# Minibinder substitutions against a Bacillales Dps family protein

A tyrosine on one helix, flanked by two leucines and a threonine, marks the binding site on this target, a ferritin Dps family protein from Bacillales. Two proline-containing loops complete the surface.

Target sequence: MSNHLRAVMTGLDPAYAKRLADAFNVYLANLHVTLVKIHNFHWNVVGVDFFDFHKELDTVYEEINKEIDRVAERIKMLGFFPLGSMQEFVRNATLQEVPSMPYDTLTIAYLVANDFAATARYLHEVDKFVKETTDEFTINLIADALAFLEKYVWFFTAYLEKMNYPQVPKQ

Starting minibinder, 82 residues: MSAQELVDEIIRLVKEGGDREEAKRLARELFDRYGSKFLPFVVSLAFILNKEYGIWLAEEIARMDPEGAEQYREMAEAVAAR

A model of the two together, with the target as the first chain:
Amino acid sequence: MSNHLRAVMTGLDPAYAKRLADAFNVYLANLHVTLVKIHNFHWNVVGVDFFDFHKELDTVYEEINKEIDRVAERIKMLGFFPLGSMQEFVRNATLQEVPSMPYDTLTIAYLVANDFAATARYLHEVDKFVKETTDEFTINLIADALAFLEKYVWFFTAYLEKMNYPQVPKQ
Amino acid sequence: MSAQELVDEIIRLVKEGGDREEAKRLARELFDRYGSKFLPFVVSLAFILNKEYGIWLAEEIARMDPEGAEQYREMAEAVAAR
């Protein structure tokens, strides 16, 4: 009860604030799993278009790192504690970790596109209950996140299409 | 079957622990029609979804595709060591 007082001070319903913080902690956990996977791919990419992927994955993990900070700070603004340990991230994430091994560019494009698409679908579900409130800050935060996620879904699925690689709609 | 359908069915069999001879047959068809193009992708996904099945399939694919064999075996070795 006391930890949600900050949300009430700024005009948000405490039950909503708790629900949002819980949902954002799952998102935060998935962002950390994603950050580690993007590093793995950045270091272990092999084959066709190596230089482009090595460079672009550098940009991708920078964007994920910025999003991590935005989400964690929003949880704090709502009056709750963001998850902060590797064990908590792995335990709460819905995305799967992958092994340390060589990764060809088509595998990377497929895995990143699917992870980002799943994350975007999760945020669309969160947005459904956020839009029932006056929380314009969180609406804008989610919109910015979706812009980033869906841009890279486009980029990586376009790469898969160019190469006649299988595309699998998730869900 | 399209390339996507072949890959999807192999991956479904791996994920479910299904008929290994059928996965091998589909991988052979994929190699015969497209060469090595999709085999690293199949091998990578197999390791992610089912380690033991993936190690077995990678060796079968390495026998089908001698030019890619070193890569598939390196991947299997990396995964098995973990």

That tyrosine is target Y110, and its helical neighbours are L106, T107 and L111. One target loop runs from Q96 to D104, the other from N164 to V168. The starting binder faced the site with helices 1, 3 and 5.

All structures and outcomes described here came from model predictions, and none from experiment. Each design was made from the baseline, meaning the best design up to that point, and compared with it. Substitutions always refer to the binder.

## 1. K37R and L45Y

The predicted effect of K37R with L45Y, both in helix 3, was negative. Arginine kept the lysine's hydrogen bond to the backbone of target M163 and added contact with N164. Tyrosine stayed against target Y110, as leucine had, and also reached L111. Elsewhere, binder M75 lost touch with target M101. The larger side chains may have shifted the binder, though neither could be blamed individually.

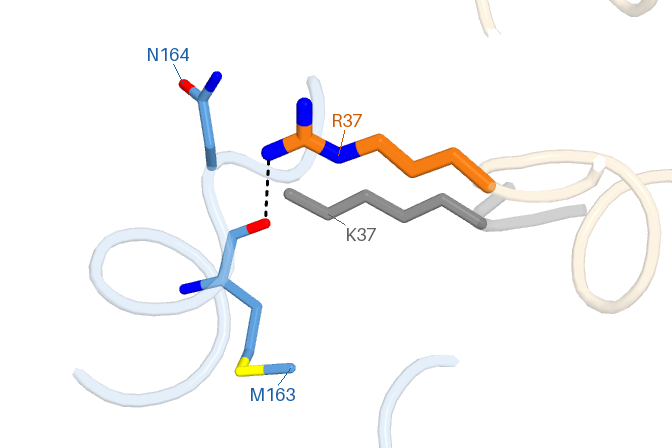
K37R beside target M163 and N164, with the old side chain in gray, the new one in orange and target residues in blue. Here and below, any dashes link polar atoms that lie close in one sampled model; the text follows the consensus of the predictions, so the two can differ.

## 2. F41K

F41K, in helix 3, was predicted to weaken binding greatly. The phenylalanine had rested against target T107, Y110 and Y165, bridging the helix and one loop. With lysine there, the binder could not be placed reliably. A likely reason was the cost of burying a charge among uncharged, largely aromatic side chains.

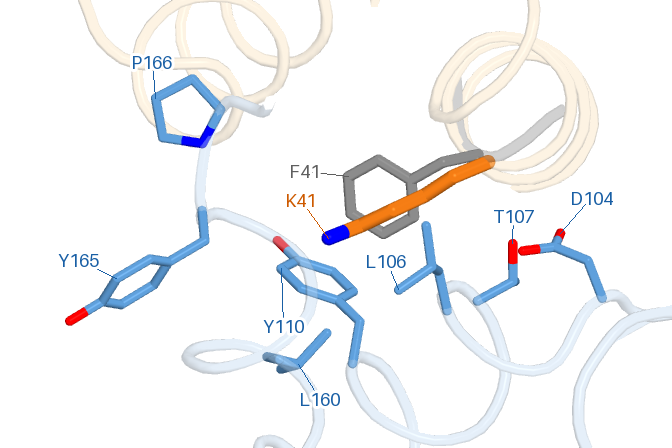
F41K with nearby target residues, including L106, T107, Y110 and Y165.

## 3. S44M and I48Y

The design carrying S44M and I48Y in helix 3 was expected to be a much weaker binder. In the baseline, the small serine lay against target T107, and the isoleucine met the hydrophobic pair V98 and L111. The variant had no dependable docked arrangement. Enlarging two residues one turn apart may have left the helix too little room to approach.

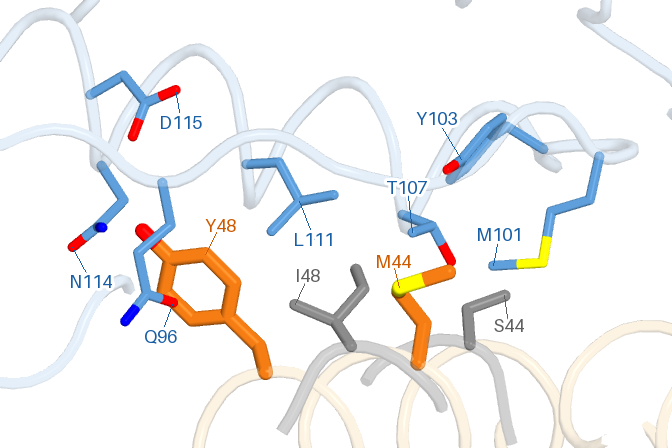
S44M and I48Y among target residues including M101, Y103, T107 and L111.

## 4. V7L and F41Y

With V7L in helix 1 and F41Y in helix 3, predicted binding was weaker. Valine had touched target P166, while phenylalanine had met T107, Y110 and Y165. The new complex was too uncertain for its contacts to be read. Either the extra carbon of leucine or the hydroxyl of tyrosine, which needs a partner when buried, could have been responsible.

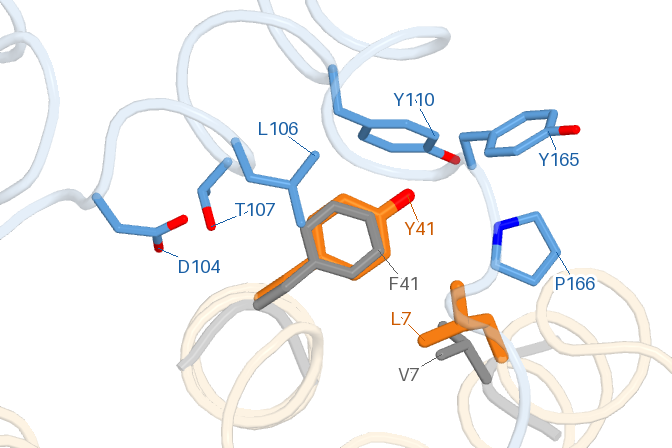
V7L and F41Y with target residues including T107, Y110, Y165 and P166.

## 5. R82S

R82S, at the binder's C-terminal end, left predicted binding essentially unchanged. Arginine had only grazed target S100, and serine made no lasting contact, so there was apparently little to lose. The starting design remained the baseline.

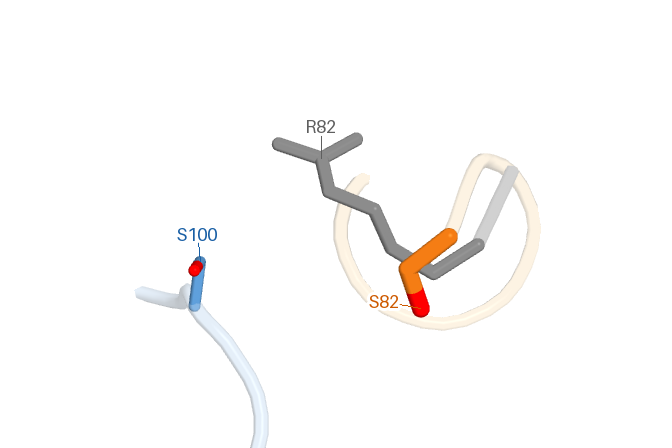
R82S next to target S100.

## 6. P40E and M75W

Combining P40E in helix 3 with M75W in helix 5 was expected to hurt considerably. Proline had been at the fringe of target D104 and T107, and methionine had lain along M101 and P102. No trustworthy placement emerged for the variant. Glutamate might have been repelled by target D104, or the rigid tryptophan ring might not have fitted where a flexible chain had.

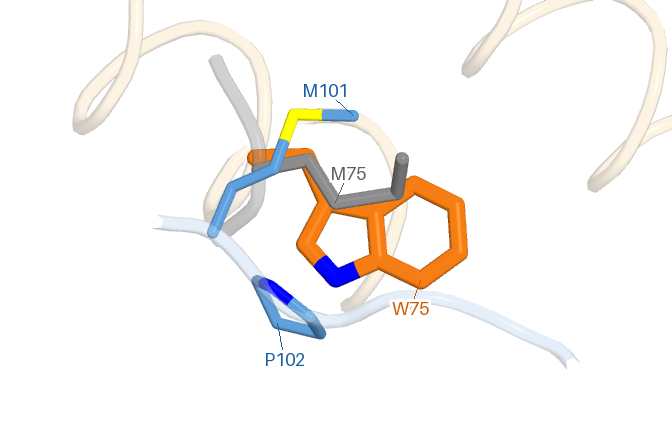
M75W beside target M101 and P102.

## 7. Q4A

Q4A, in helix 1, was predicted to strengthen binding. Glutamine had contacted target P166 and Q167 and hydrogen-bonded to the Q167 backbone, whereas alanine held no steady contact in this model. Meanwhile, binder F38 gained contact with target L106. Giving up a peripheral polar interaction may have let the hydrophobic centre settle better, although the contacts explained the result only partly. This design became the baseline.

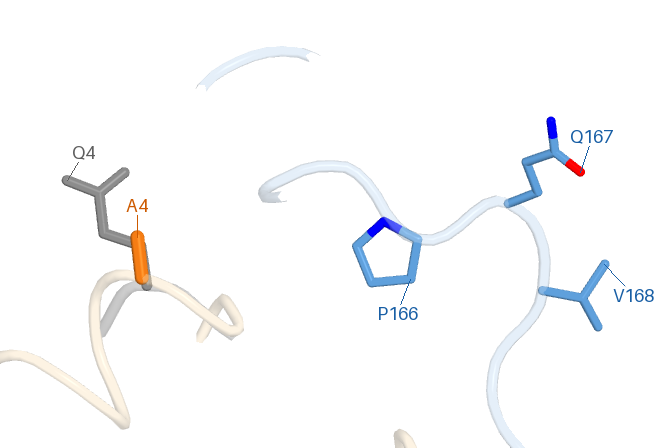
Q4A near target P166, Q167 and V168.

## 8. F47L and R82Q

Predicted binding was much stronger with F47L in helix 3 and R82Q at the C terminus. Leucine preserved the phenylalanine's contact with target M101. Where arginine had merely brushed target S100, glutamine hydrogen-bonded to its backbone and lay against P99. Binder S44 also gained a hydrogen bond to target T107, and binder I48 reached target P99 and M101.

An amide suits exposed loop backbone, and the smaller leucine may have allowed a closer approach, but their contributions were not separated. Both joined Q4A in the baseline.

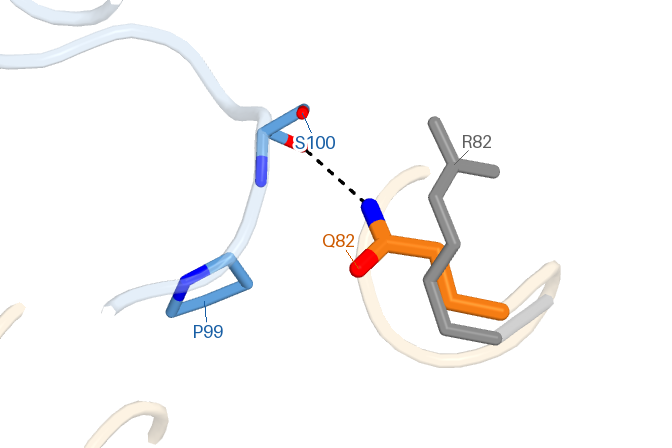
R82Q alongside target P99 and S100.

## 9. F41M and S44F

Together, the helix 3 substitutions F41M and S44F had a negative predicted effect. Methionine retained contact with target L106, Y110 and Y165 but lost T107. Phenylalanine at 44 traded the serine's hydrogen bond for broad contact with target V98, M101, Y103, T107 and L111.

Although binder Q71 gained target P102, binder L47 lost M101, and binder I48 lost both V98 and M101. The new ring seemed to take over surface that its neighbours had already covered.

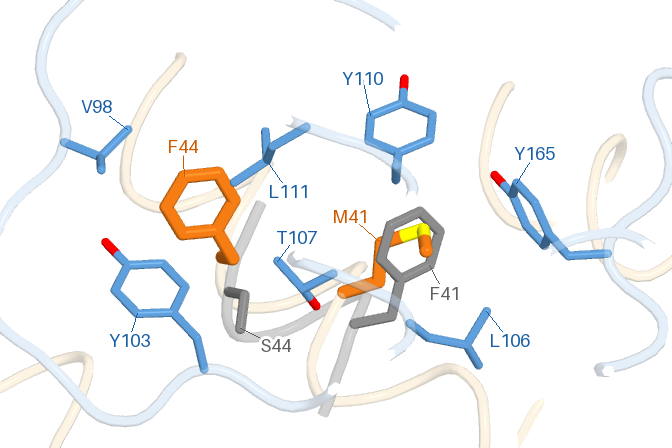
F41M and S44F with target residues including V98, Y103, T107, Y110 and Y165.

## 10. F38S and M75L

F38S in helix 3, paired with M75L in helix 5, was predicted to weaken binding sharply. Phenylalanine had covered target L106, N164 and Y165, and serine held none of them. Leucine kept the methionine's contact with target P102 but not with M101. The hydrogen bonds from binder K37 and S44 also disappeared, as did the contact between binder P40 and target D104. Removing the ring plausibly loosened helix 3, though M75L may have shared the blame.

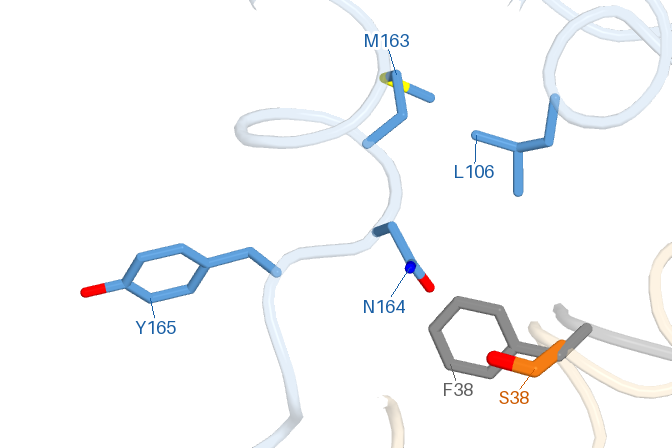
F38S facing target L106, M163, N164 and Y165.

## 11. K37I and F41H

The predicted effect of K37I and F41H, both in helix 3, was about neutral. Isoleucine still touched target M163 but lacked the lysine's hydrogen bond to its backbone. Histidine kept the phenylalanine's contacts with target L106, T107, Y110 and Y165 and added hydrogen bonds to T107 and Y165, while binder S44 lost its own bond to T107. Gains and losses may have cancelled. Neither substitution was carried forward.

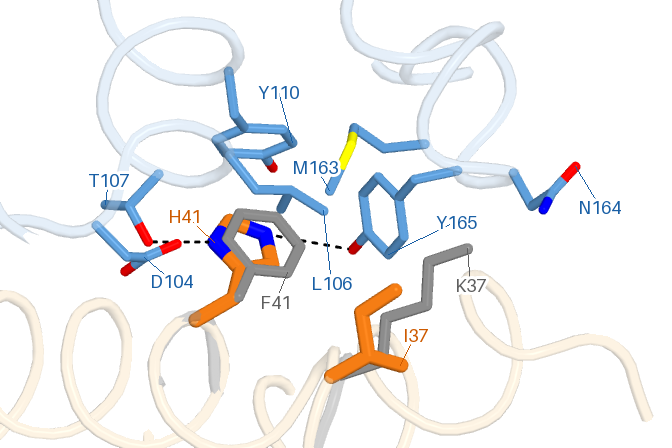
K37I and F41H with target residues including T107, Y110, M163 and Y165.

## 12. K37L

On its own, K37L was expected to hurt. Lysine had both leaned on target M163 and hydrogen-bonded to its backbone, while leucine made only glancing contact with L106 and M163. This suggested that the edge of helix 3 benefited from a long side chain with a hydrogen-bond donor. In design 11, F41H or the contact retained by isoleucine may have offset the missing bond.

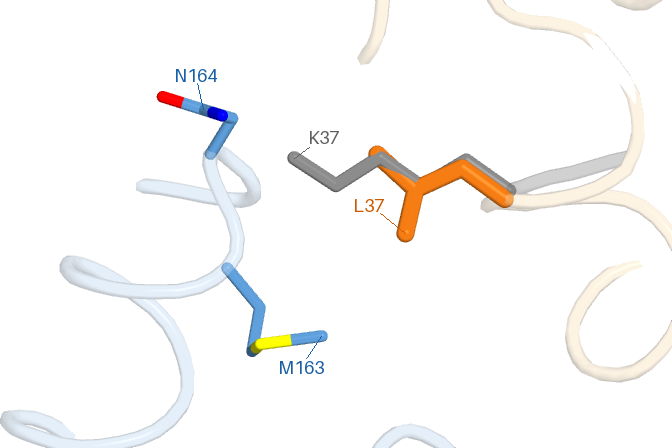
K37L near target M163 and N164.

## 13. P40R and I48W

A far weaker binder was expected from P40R with I48W, both in helix 3. Proline had sat against target D104, and isoleucine had nestled among V98, P99, M101 and L111. The model found no convincing way to dock the variant. As in design 3, a large aromatic residue at 48 may have overfilled the space, but both times it came with another substitution.

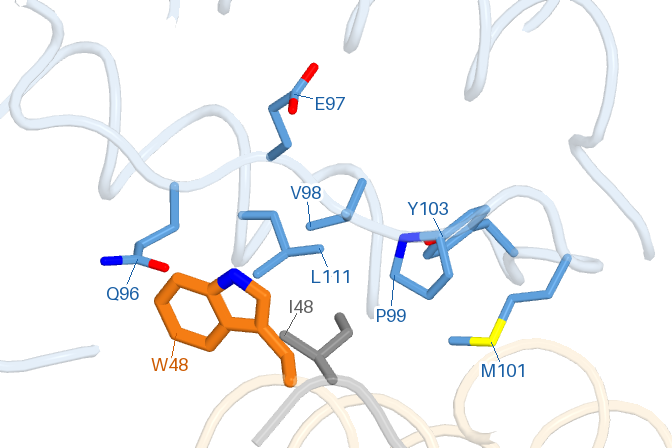
I48W amid target residues including V98, P99, M101 and L111.

## 14. F41V

F41V made predicted binding weaker. Of the phenylalanine's target partners, L106, T107, Y110 and Y165, valine kept only L106. Binder L45 picked up target L111, evidently without making up the difference. Valine is hydrophobic but was probably too short to reach the tyrosines, and its branching near the backbone is also less favorable in a helix.

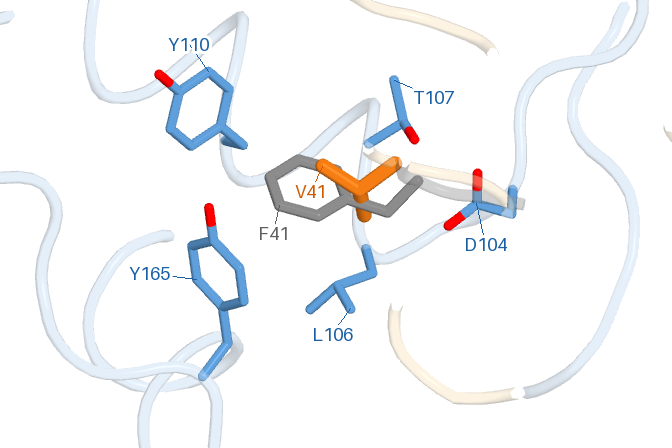
F41V opposite target D104, L106, T107, Y110 and Y165.

## 15. K37V and M75R

For K37V in helix 3 with M75R in helix 5, the predicted effect was strongly negative. Valine lost the lysine's hold on target M163. Arginine stayed against target P102 and formed a salt bridge with D104, but gave up the methionine's contact with M101. Binder P40 also parted from target D104, and binder S44 lost its hydrogen bond to T107. The new charge pair apparently could not repay losses spread across the interface.

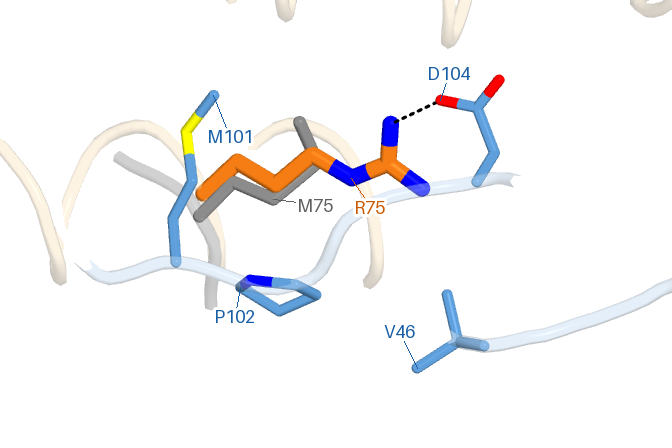
M75R with target V46, M101, P102 and D104.

## 16. F41L and Q71L

F41L in helix 3 and Q71L in helix 5 were together expected to help. Leucine at 41 let go of target L106 but, unlike valine, still reached T107, Y110 and Y165. At 71, glutamine had scarcely met target V46, whereas leucine settled against P102, a good nonpolar partner. Binder I48 exchanged target M101 for Q96, and binder S44 lost its hydrogen bond.

The gain may have come from covering the proline while leucine adequately filled position 41, but neither substitution was tested alone. Both entered the baseline.

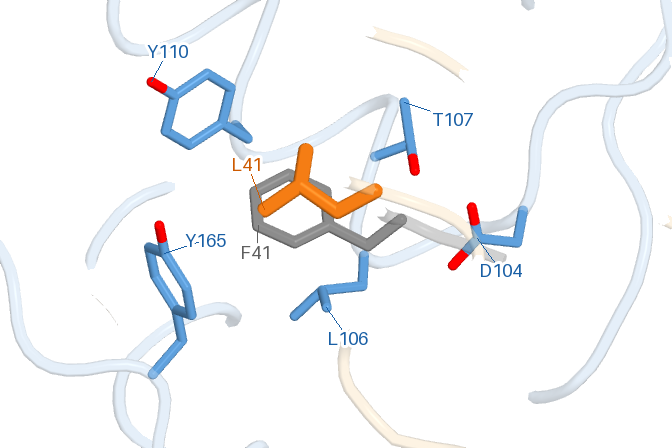
F41L beside target D104, L106, T107, Y110 and Y165.

## 17. L41K and Q82I

With L41K in helix 3 and Q82I at the C terminus, predicted binding was much weaker. Lysine touched target L106 and Y110 but lost the leucine's contacts with T107 and Y165. Isoleucine lay on target P99, without the glutamine's hydrogen bond to the S100 backbone. Nearby, binder I48 regained target M101 as binder L47 lost it. The result agreed with the penalty for lysine in design 2, though the lost hydrogen bond may have added to it. The baseline was kept.

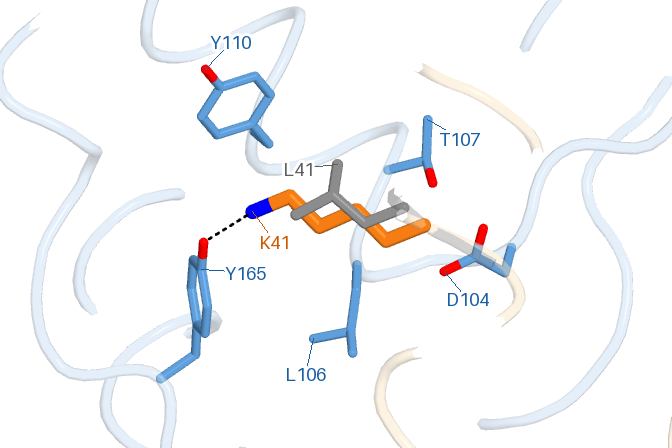
L41K among target D104, L106, T107, Y110 and Y165.

## The final design and what the target wants

Design 16 was the best overall, carrying Q4A, F41L, F47L, Q71L and R82Q. It was expected to be a much stronger binder than the start, and its interface was modelled with confidence.

Final sequence: MSAAELVDEIIRLVKEGGDREEAKRLARELFDRYGSKFLPLVVSLALILNKEYGIWLAEEIARMDPEGAELYREMAEAVAAQ

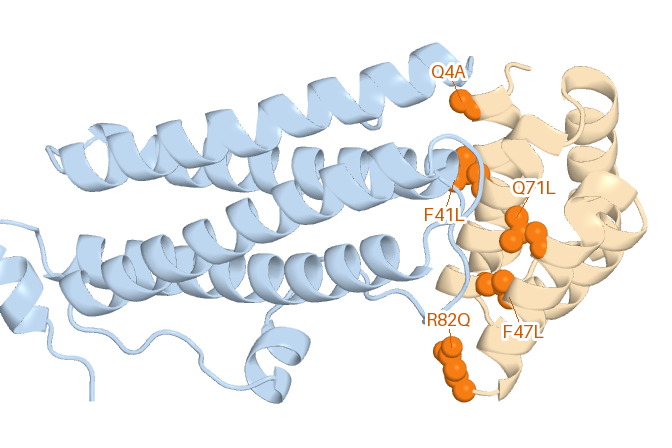
The whole final complex, with the target in pale blue, the binder in pale orange and side chains that differ from the start as orange spheres.

The predictions favored a largely hydrophobic face on binder helix 3. Binder F38 covered target L106 and Y165, binder L45 met Y110, binder L47 met M101, and binder I48 fitted against V98 and L111. Position 41 did best with an uncharged side chain reaching both target tyrosines, Y110 and Y165. Phenylalanine and leucine served, and histidine was tolerated alongside K37I. Designs with tyrosine or methionine there fared worse, each with a second substitution.

Around this centre, the predictions favored nonpolar cover for target M101 and P102, supplied by binder M75 and, on the proline, L71. Small residues suited binder positions 4 and 44, with A4 finally resting against target Y165 and V168. At the edges, binder K37 and Q82 provided hydrogen bonds to the target backbone at M163 and S100.

The clearest things to avoid, each tested alone, were lysine or valine at binder position 41 and leucine at 37. Paired substitutions also argued, less directly, against bulky residues at 44 and 48, charges at 40, serine at 38 and replacing M75. Added contacts, even a salt bridge, did not ensure stronger predicted binding when existing ones were lost.